# Reading an antibody interface on a DUF302 protein

Our target is a bacterial protein containing a DUF302 domain. The site is largely helical: one stretch offers small, aromatic and polar side chains, another is rich in charges, and loops border both. Our binder is an antibody Fv. Every structure and outcome here is a computational prediction, and none comes from an assay.

The target sequence: MSYFIRLSTNFKFDDAIDRMTKALQTEGFGILTDIDVKATLKEKLDVDFKKYRILGACNPSFAYKAFQVEDQIGIMMPCNVTVIEQDNGHVDISIMDPTAAFNVIENEELQPFAVELKNRLERCLTYLEEE

The starting Fv: VH: EVKLHQSGAELVNPGASVKISCKAPGYSFTRGNVEWVKQRPGHGLEWIGEINPRDGITNYNEKFKDKATFTADTSSNTAYMQLSSLTSDDSAVYYCAKGFLIYWGQGTTVTVSS VL: DIELTQSPSSMYASLGERVTITCKASQDIDRWLNWFQQKPGKSPKTLIYHASNLYDGVPSRFSGSGSGQDYSLIISSLEFEDMGIYYCLQDFVVPFTFGGGTKLELK

Predicted structure:
């Protein structure tokens, strides 16, 4: 079982980020964190790296409910989305699979929230597949 | 499934107070809020508020903030709602719930005598 | 406060009939809508959570749909045991609020 779900696209890197951000907004997610991995590694280590972006997506109502059920769930939130430009020129958009990720917590009361979160994130990828 | 057990029916005088209990399984009690709901015949369902038993933080519906007081006792896995200054409008069935209103207690009927 | 308007307030339906009950929110509630069934003298029973997720043990003839402000509960083929009162609830923002209920009776 993979901990992520991936969509490979022909979008340009910045276009993929913009399109995914808009898709997330339609499902009630805002972007709380945005990490430019290529820029950070160049700044901190002076190394060249591929275009790699980490977006922390958050739905506030989901987050509030999850925190009430599992105090430490913040270790696994916000839900990360990666946007990666691969060597073949494709841009991969990947979401966390919450049903796989939350399984290690051993808290069955999280499962309805994990399922809902997965469904919303998968719909975001489906929107992008439709061009 | 989370099983919730509430205290029995109450017949009380106007102006008095009543305290309703809601017991949850120990594995579930500190996992999420206990919600409280009022149901009067012909008036539907009203959310009174919630308490998180882990930290005691409450959220009250403004309509009920001067009527209801929530407490939680983690040693007995029991949440309480106290209703004060009872009037005939407080005669109702009161439910506790967990899982954001997915799991419901059996209800406690409060009757305020005239 | 978010107002939920259920329609119809009561209805009669025949066994085997498809039944649709609607719930309209006064604002977008981001699919944070649950459906309950209540029988006389009993506590509410969860049918659908988060607009469209069937609660464990609920018969598959029940389904939910909707987004934004408009939501529906559907019973694909009415059975005798489905009579009762149906409520919607939004748990998007406090105070959480319920619809006025829909009484479903056998024709």
């Amino acid at each position: 079982m993979s901990y992520f779900i991936r969509l490979s696209t022909n979008f340009k890197f910045d276009d993929a980020i913009d399109r995914m951000t808009k898709a997330l907004q339609t499902e009630g997610f805002g972007i709380l964190t945005d990490i430019d991995v290529k820029a950070t590694l160049k700044e901190k280590l002076d190394v060249d790296f591929k275009k790699y972006r980490i977006l922390g997506a958050c739905n506030p109502s989901f987050a509030y409910k999850a925190f009430q059920v599992e105090d430490q769930i913040g270790i696994m939130m916000p839900c990360n989305v990666t946007v990666i430009e691969q060597d073949n020129g494709h841009v991969d958009i990947s979401i966390m699979d919450p049903t796989a990720a939350f399984n290690v917590i051993e808290n069955e009361e999280l499962q309805p929230f994990a399922v809902e979160l997965k469904n919303r994130l998968e719909r975001c990828l489906t929107y992008l597949e439709e061009e | 499934e989370v099983k919730l057990h509430q205290s029995g029916a109450e017949l009380v005088n106007p102006g008095a107070s009543v305290k309703i209990s809601c017991k949850a399984p120990g594995y579930s009690f500190t996992r999420g809020n206990v919600e409280w709901v009022k149901q009067r015949p012909g008036h539907g369902l009203e959310w009174i508020g919630e308490i998180n038993p882990r930290d005691g933080i409450t959220n009250y519906n403004e309509k009920f903030k001067d009527k209801a007081t929530f407490t939680a006792d983690t040693s007995s896995n029991t949440a309480y709602m106290q209703l004060s200054s009872l009037t005939s409008d407080d005669s109702a069935v009161y439910y506790c719930a967990k899982g954001f209103l997915i799991y419901w207690g059996q209800g406690t009927t409060v009757t305020v005598s005239s | 406060d978010i107002e939920l308007t259920q329609s119809p307030s009561s209805m009669y339906a025949s066994l085997g009939e498809r039944v649709t009950i609607t719930c309209k929110a006064s604002q977008d509630i981001d699919r944070w809508l649950n459906w309950f069934q209540q029988k006389p003298g009993k506590s509410p029973k969860t049918l659908i959570y988060h607009a469209s997720n069937l609660y464990d043990g609920v018969p598959s003839r029940f389904s939910g749909s909707g987004s934004g402000q408009d939501y529906s509960l559907i019973i694909s083929s009415l059975e005798f045991e489905d009579m009762g009162i149906y409520y919607c609830l939004q748990d998007f923002v406090v105070p959480f609020t319920f619809g006025g209920g829909t009484k479903l009776e056998l024709k």

Numbering runs sequentially along each chain, without an antibody scheme. Binder residues are called heavy or light, and unlabelled residues belong to the target. We compare each step with the reference, the best design so far.

## Polar contacts and the heavy CDR-H1 loop

After heavy S28→T with light N53→D/D91→S, the binder is predicted to bind far more loosely. In the reference, heavy S28 hydrogen-bonds to E109, light N53 to E116, and the backbone of light D91 to K65. The variant has no reliable pose to inspect. An aspartate facing E116 could be repelled, but the edits come together, so that is only an inference.

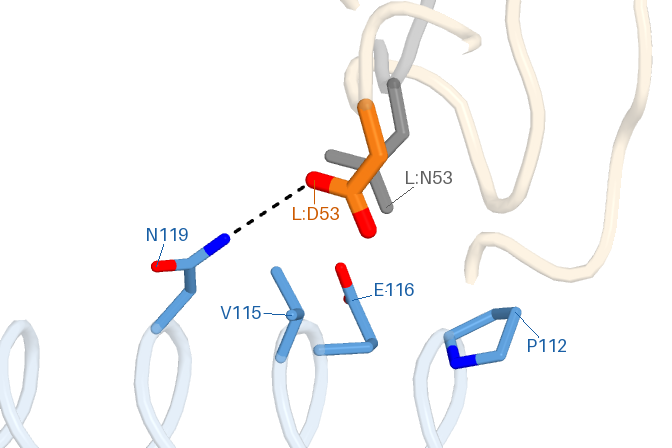
Light N53→D near target P112, V115, E116 and N119, with the old side chain gray, the new one orange and target residues blue. Only one of the repeated predictions is pictured each time, with dashes for its possible hydrogen bonds; only those that persist from model to model count as bonds in the text.

Next, heavy S28→R/N59→F with light W32→Y gives a large loss in predicted affinity. Heavy N59 normally hydrogen-bonds to Y64, which a phenylalanine side chain cannot do, and light W32 rests against S61, F62 and K65. With the variant's placement uncertain, we cannot single out a cause.

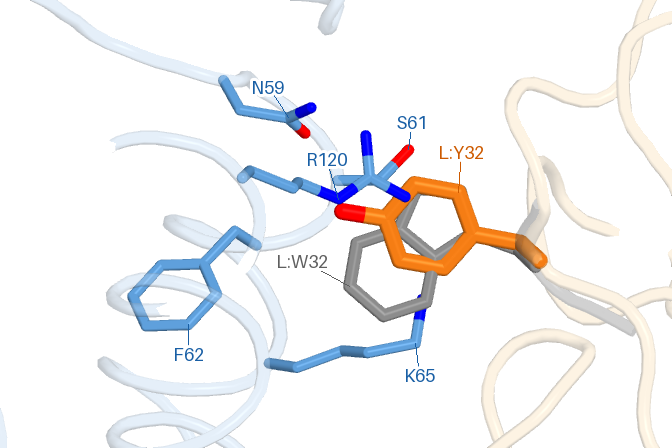
Light W32→Y near target N59, S61, F62, K65 and R120, with the variant laid onto the earlier design's pose.

The computed effect of heavy S28→N/G32→S with light N53→V is strongly detrimental. Valine cannot keep light N53's side-chain hydrogen bond to E116, and serine adds bulk where heavy G32 bonds backbone to backbone with Q68. Either might matter, but no dependable complex emerges to tell us.

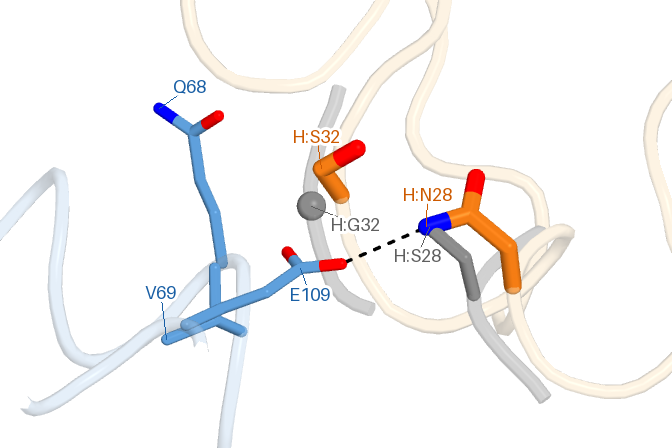
Heavy G32→S/S28→N beside target Q68, V69 and E109.

Now take heavy R31→N alone: it leaves predicted affinity about where it is. The arginine lies against N107 and E109, whereas the shorter asparagine only brushes them, along with Q68 and V69. Elsewhere, light W32 picks up F113. The long, charged side chain seems dispensable, though the reference stays unchanged.

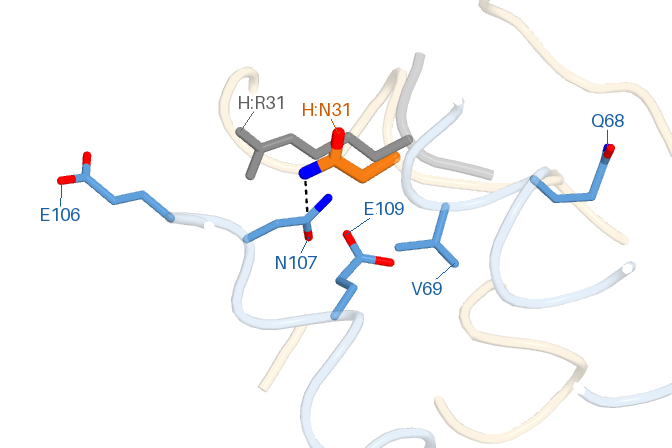
Heavy R31→N among target Q68, V69, E106, N107 and E109.

Against the reference, heavy R31→Y loses heavily on predicted affinity. A rigid ring replaces the flexible arginine beside N107 and E109, and the Fv no longer settles into a credible pose. Perhaps the ring fits poorly in this version of the loop.

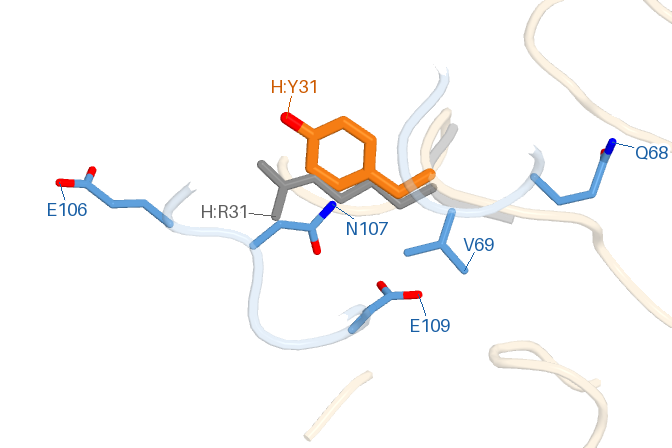
Heavy R31→Y among target Q68, V69, E106, N107 and E109.

## The light chain near S61, and heavy CDR-H1 near N107

After light F92→N, the binder is expected to bind tighter. In CDR-L3, the phenylalanine leans on S61 and hydrogen-bonds to it through the backbone, while the asparagine makes only glancing contact. A small polar residue is a reasonable neighbor for serine, but these contacts don't explain the gain. This variant becomes the reference.

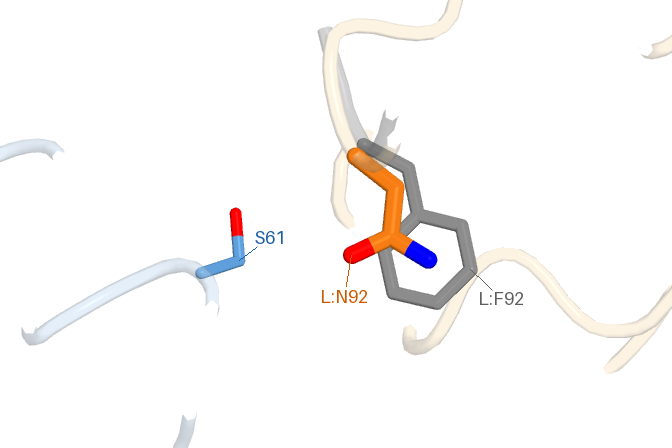
Light F92→N beside target S61.

Light W32→F, modelled against the target, shows essentially no change in affinity. The smaller CDR-L1 ring still covers S61, F62 and K65, trading contact with R120 for N59. A plain aromatic ring appears sufficient here. We keep the tryptophan.

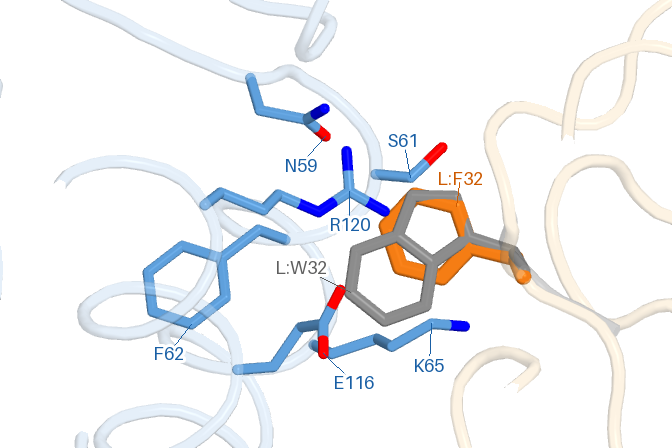
Light W32→F among target N59, S61, F62, K65, E116 and R120.

The predicted effect of heavy R31→N with light H50→L/N92→L is severely detrimental. The reference has heavy R31 against N107 and E109, light H50 against F113 and E116, and light N92 just reaching S61. The variant's new contacts are unknown because its pose is unresolved. Since the heavy edit was neutral alone, suspicion falls on the leucines or the combination.

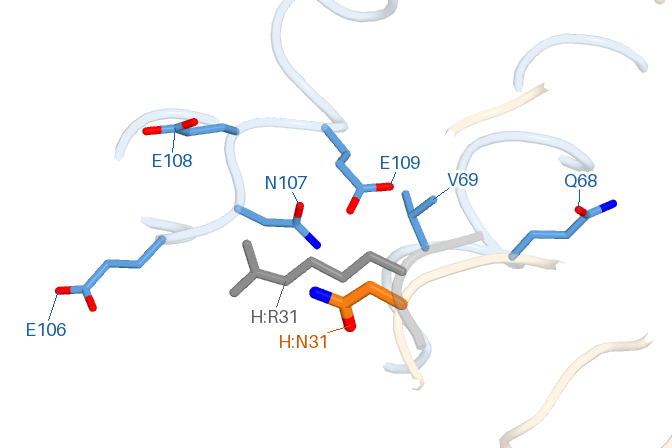
Heavy R31→N near target Q68, V69 and E106 through E109.

Now consider heavy F29→L/R31→N with light H50→L: this improves predicted affinity and becomes the reference. Heavy N31 sits against N107 and makes a backbone hydrogen bond to it. Light L50, in CDR-L2, keeps contact with E116 but lets go of F113. Heavy position 29 has no steady target contact before or after, so any influence is probably indirect, through loop shape.

The surrounding hydrogen bonds do rearrange: heavy Y27 takes over E109 from heavy S28, and heavy N33 takes over Q68 from heavy G32 and N52. No single edit earns the credit, but two of these edits also appear in the previous step, so their company evidently matters.

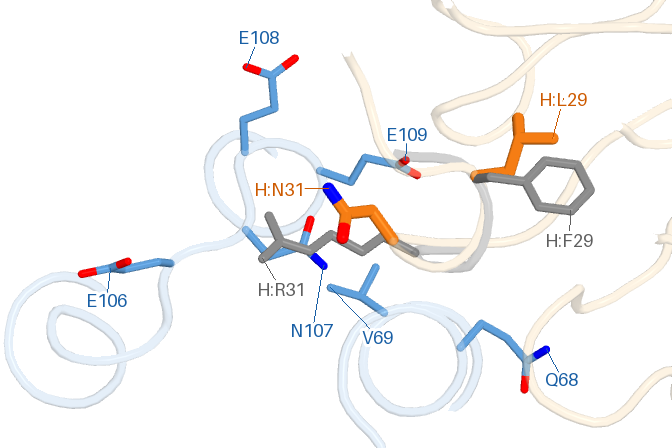
Heavy R31→N/F29→L near target Q68, V69 and E106 through E109.

Against this reference, heavy N31→Y/G32→S with light W32→F loses on predicted affinity. Heavy Y31 retains the contacts with N107, so tyrosine can fit in this setting. Heavy S32 only grazes Q68, and light F32 gives up F113. More telling may be E109, which loses hydrogen bonds from heavy Y27 and G99 and a salt bridge from heavy K98. New contacts, including a salt bridge from light D91 to K65, apparently don't compensate.

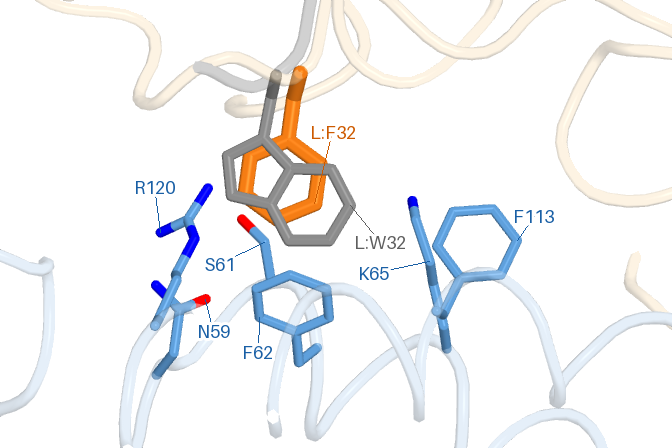
Light W32→F among target N59, S61, F62, K65, F113 and R120.

## CDR-H3 and the neighborhood of R120

After heavy E50→F/F100→D with light N92→H, we expect much looser binding. Heavy F100 nestles among Y64, K65, Q68 and F113, where aspartate would bring charge and little nonpolar surface. Heavy E50's hydrogen bond to Y64 is also at stake, as are those that light N92 makes to S61 in the current reference. No trustworthy pose shows which matters most.

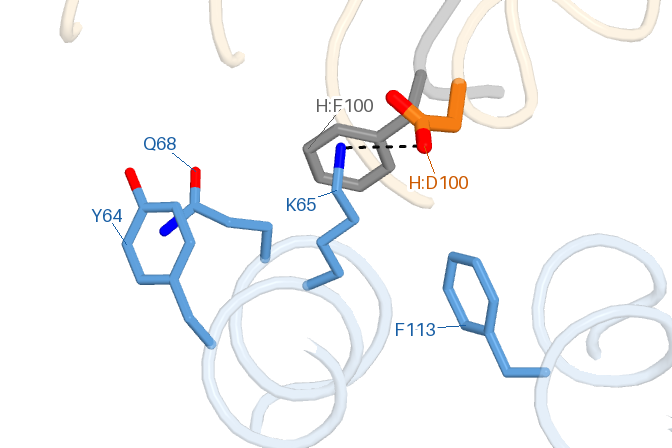
Heavy F100→D among target Y64, K65, Q68 and F113.

Heavy F100→L/Y103→W with light Y49→F gives a large drop in computed affinity. Heavy L100 still reaches K65 and F113, but no longer Y64 or Q68. Heavy W103 lies against E109, where the tyrosine had only skimmed E108, and light F49 keeps the framework contact with P112. Hydrogen bonds from heavy N33 to Y64 and light N92 to S61 also go. A likely reading is that leucine underfills the space between the helices, although that edit is not isolated.

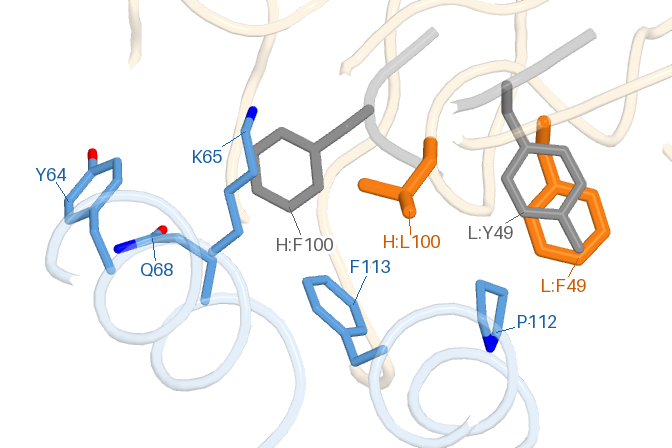
Heavy F100→L and light Y49→F with target Y64, K65, Q68, P112 and F113.

The modelled effect of heavy Y103→R with light D30→W/D91→N is strongly unfavorable. Light D30 hydrogen-bonds to N59 and holds R120 with a salt bridge and a backbone hydrogen bond. Tryptophan spreads over those residues and target E27 and F29, but forfeits the polar bonds. Heavy R103 finds no steady partner, light N91 hardly reaches K65, and heavy N31 loses N107. The missing charge pair is a plausible contributor.

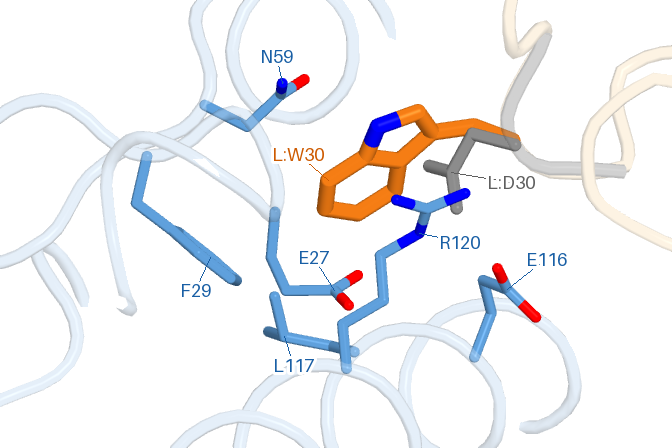
Light D30→W near target E27, F29, N59, E116, L117 and R120, with the old binder laid onto the new pose.

## The residues facing S61 through V69

Take light W32→F alone on the current reference: predicted affinity stays about the same. The ring keeps S61, F62 and K65 and releases F113. Light L50 gains F62, light N53 bonds to N119, and light D91 forms a salt bridge with K65. Meanwhile, heavy N33 and R54 lose hydrogen bonds, so the changes may roughly cancel. The reference stands.

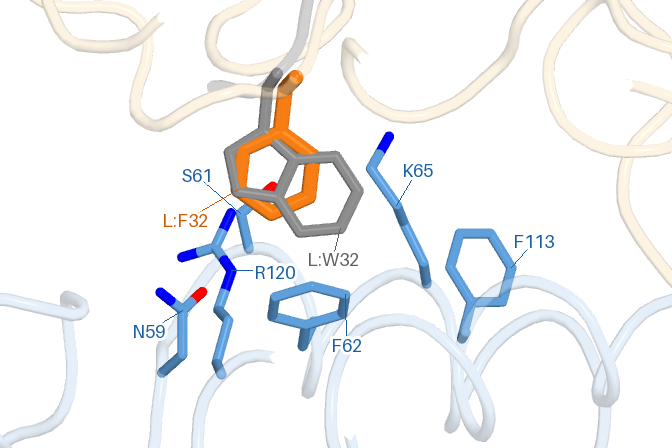
Light W32→F beside target N59, S61, F62, K65, F113 and R120.

Against the reference, light N92→L loses on predicted affinity. The asparagine hydrogen-bonds to S61 through both side chain and backbone, while the leucine scarcely meets it. Heavy N33 and E50 also lose their bonds to Y64, and heavy N33 its bond to Q68, despite gains elsewhere. With these neighbors, leucine seems to give up polar contacts without a local replacement.

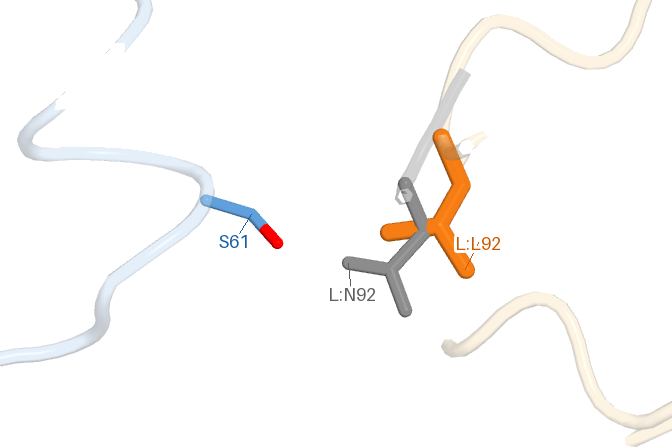
Light N92→L beside target S61.

After heavy N31→R/G32→S with light D91→N, the binder is predicted to bind more loosely. Locally, things look attractive: heavy R31 trades its backbone bond to N107 for a salt bridge with E70, heavy S32 contacts V69 and bonds to E109, and light N91 keeps the backbone bond to K65. But heavy R54 in CDR-H2 loses its hold on the backbone of Q68 and V69, and heavy N33 loses Y64. Those costs may outweigh the new contacts.

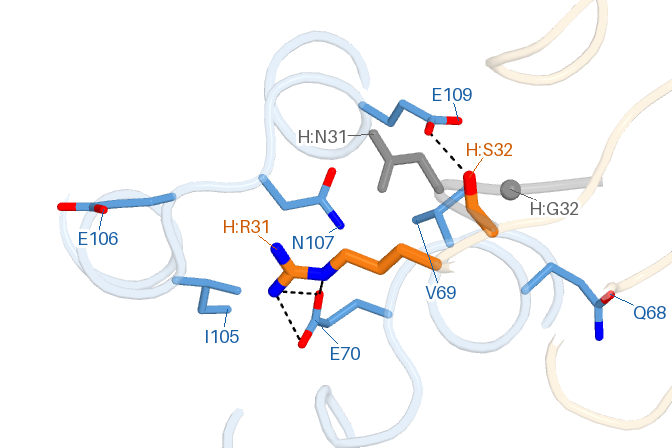
Heavy N31→R/G32→S near target Q68, V69, E70, I105, E106, N107 and E109.

Light W32→F/D91→N/N92→L, modelled against the target, gives a gain in affinity and becomes the reference. Light F32 covers S61, F62 and K65 without F113. Light N91 keeps its backbone bond to K65, and light L92 now bonds to K65 through its own backbone, leaving S61. Heavy E1, N52 and K98 gain contacts, while heavy N31 and N33 shed some.

Recall that the phenylalanine alone is predicted to be neutral and the leucine alone unfavorable. Together with light N91, they may seat CDR-L3 differently against K65, so the credit belongs to the combination.

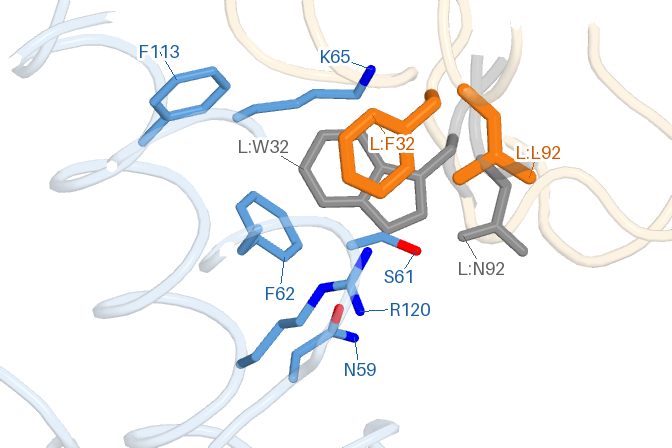
Light W32→F/N92→L near target N59, S61, F62, K65, F113 and R120.

## What this surface asks of a binder

That last variant is the best overall, with a confidently modelled interface and far better predicted binding than the start. It carries heavy F29→L/R31→N and light W32→F/H50→L/D91→N/F92→L.

The final Fv: VH: EVKLHQSGAELVNPGASVKISCKAPGYSLTNGNVEWVKQRPGHGLEWIGEINPRDGITNYNEKFKDKATFTADTSSNTAYMQLSSLTSDDSAVYYCAKGFLIYWGQGTTVTVSS VL: DIELTQSPSSMYASLGERVTITCKASQDIDRFLNWFQQKPGKSPKTLIYLASNLYDGVPSRFSGSGSGQDYSLIISSLEFEDMGIYYCLQNLVVPFTFGGGTKLELK

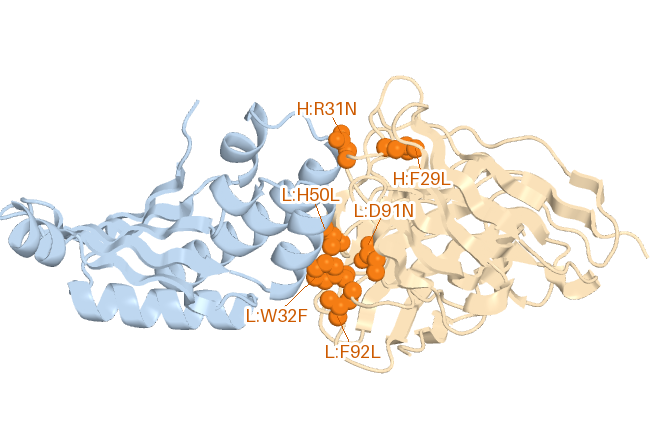
The whole final complex, with the target pale blue, the binder pale orange and side chains that differ from the start as orange spheres.

The predictions favor a nonpolar center with polar partners around it. Heavy F100 supplies a ring against K65, Q68, V69 and F113. Light position 32 covers S61, F62 and K65 about equally well with phenylalanine or tryptophan, while light L50 meets F62, F113 and E116, and light Y49 rests on P112.

Around that center, the favored design offers an acid, light D30, to R120 and a neutral amide, light N53, to E116 and N119. Heavy Y27, K98 and G99 surround E109, heavy N31 lies against N107, and heavy N33, N52 and R54 bond to Q68 and the nearby backbone. Light positions 91 and 92 hold K65 through their backbones, and their side chains are best chosen together with light position 32.

The predictions discourage shrinking or charging heavy F100, removing the acid at light D30, enlarging heavy G32, and replacing heavy S28 or light N53, though each of those warnings comes from combined edits. They also disfavor tyrosine at heavy position 31 in the starting loop, and leucine at light position 92 without the accompanying light-chain edits.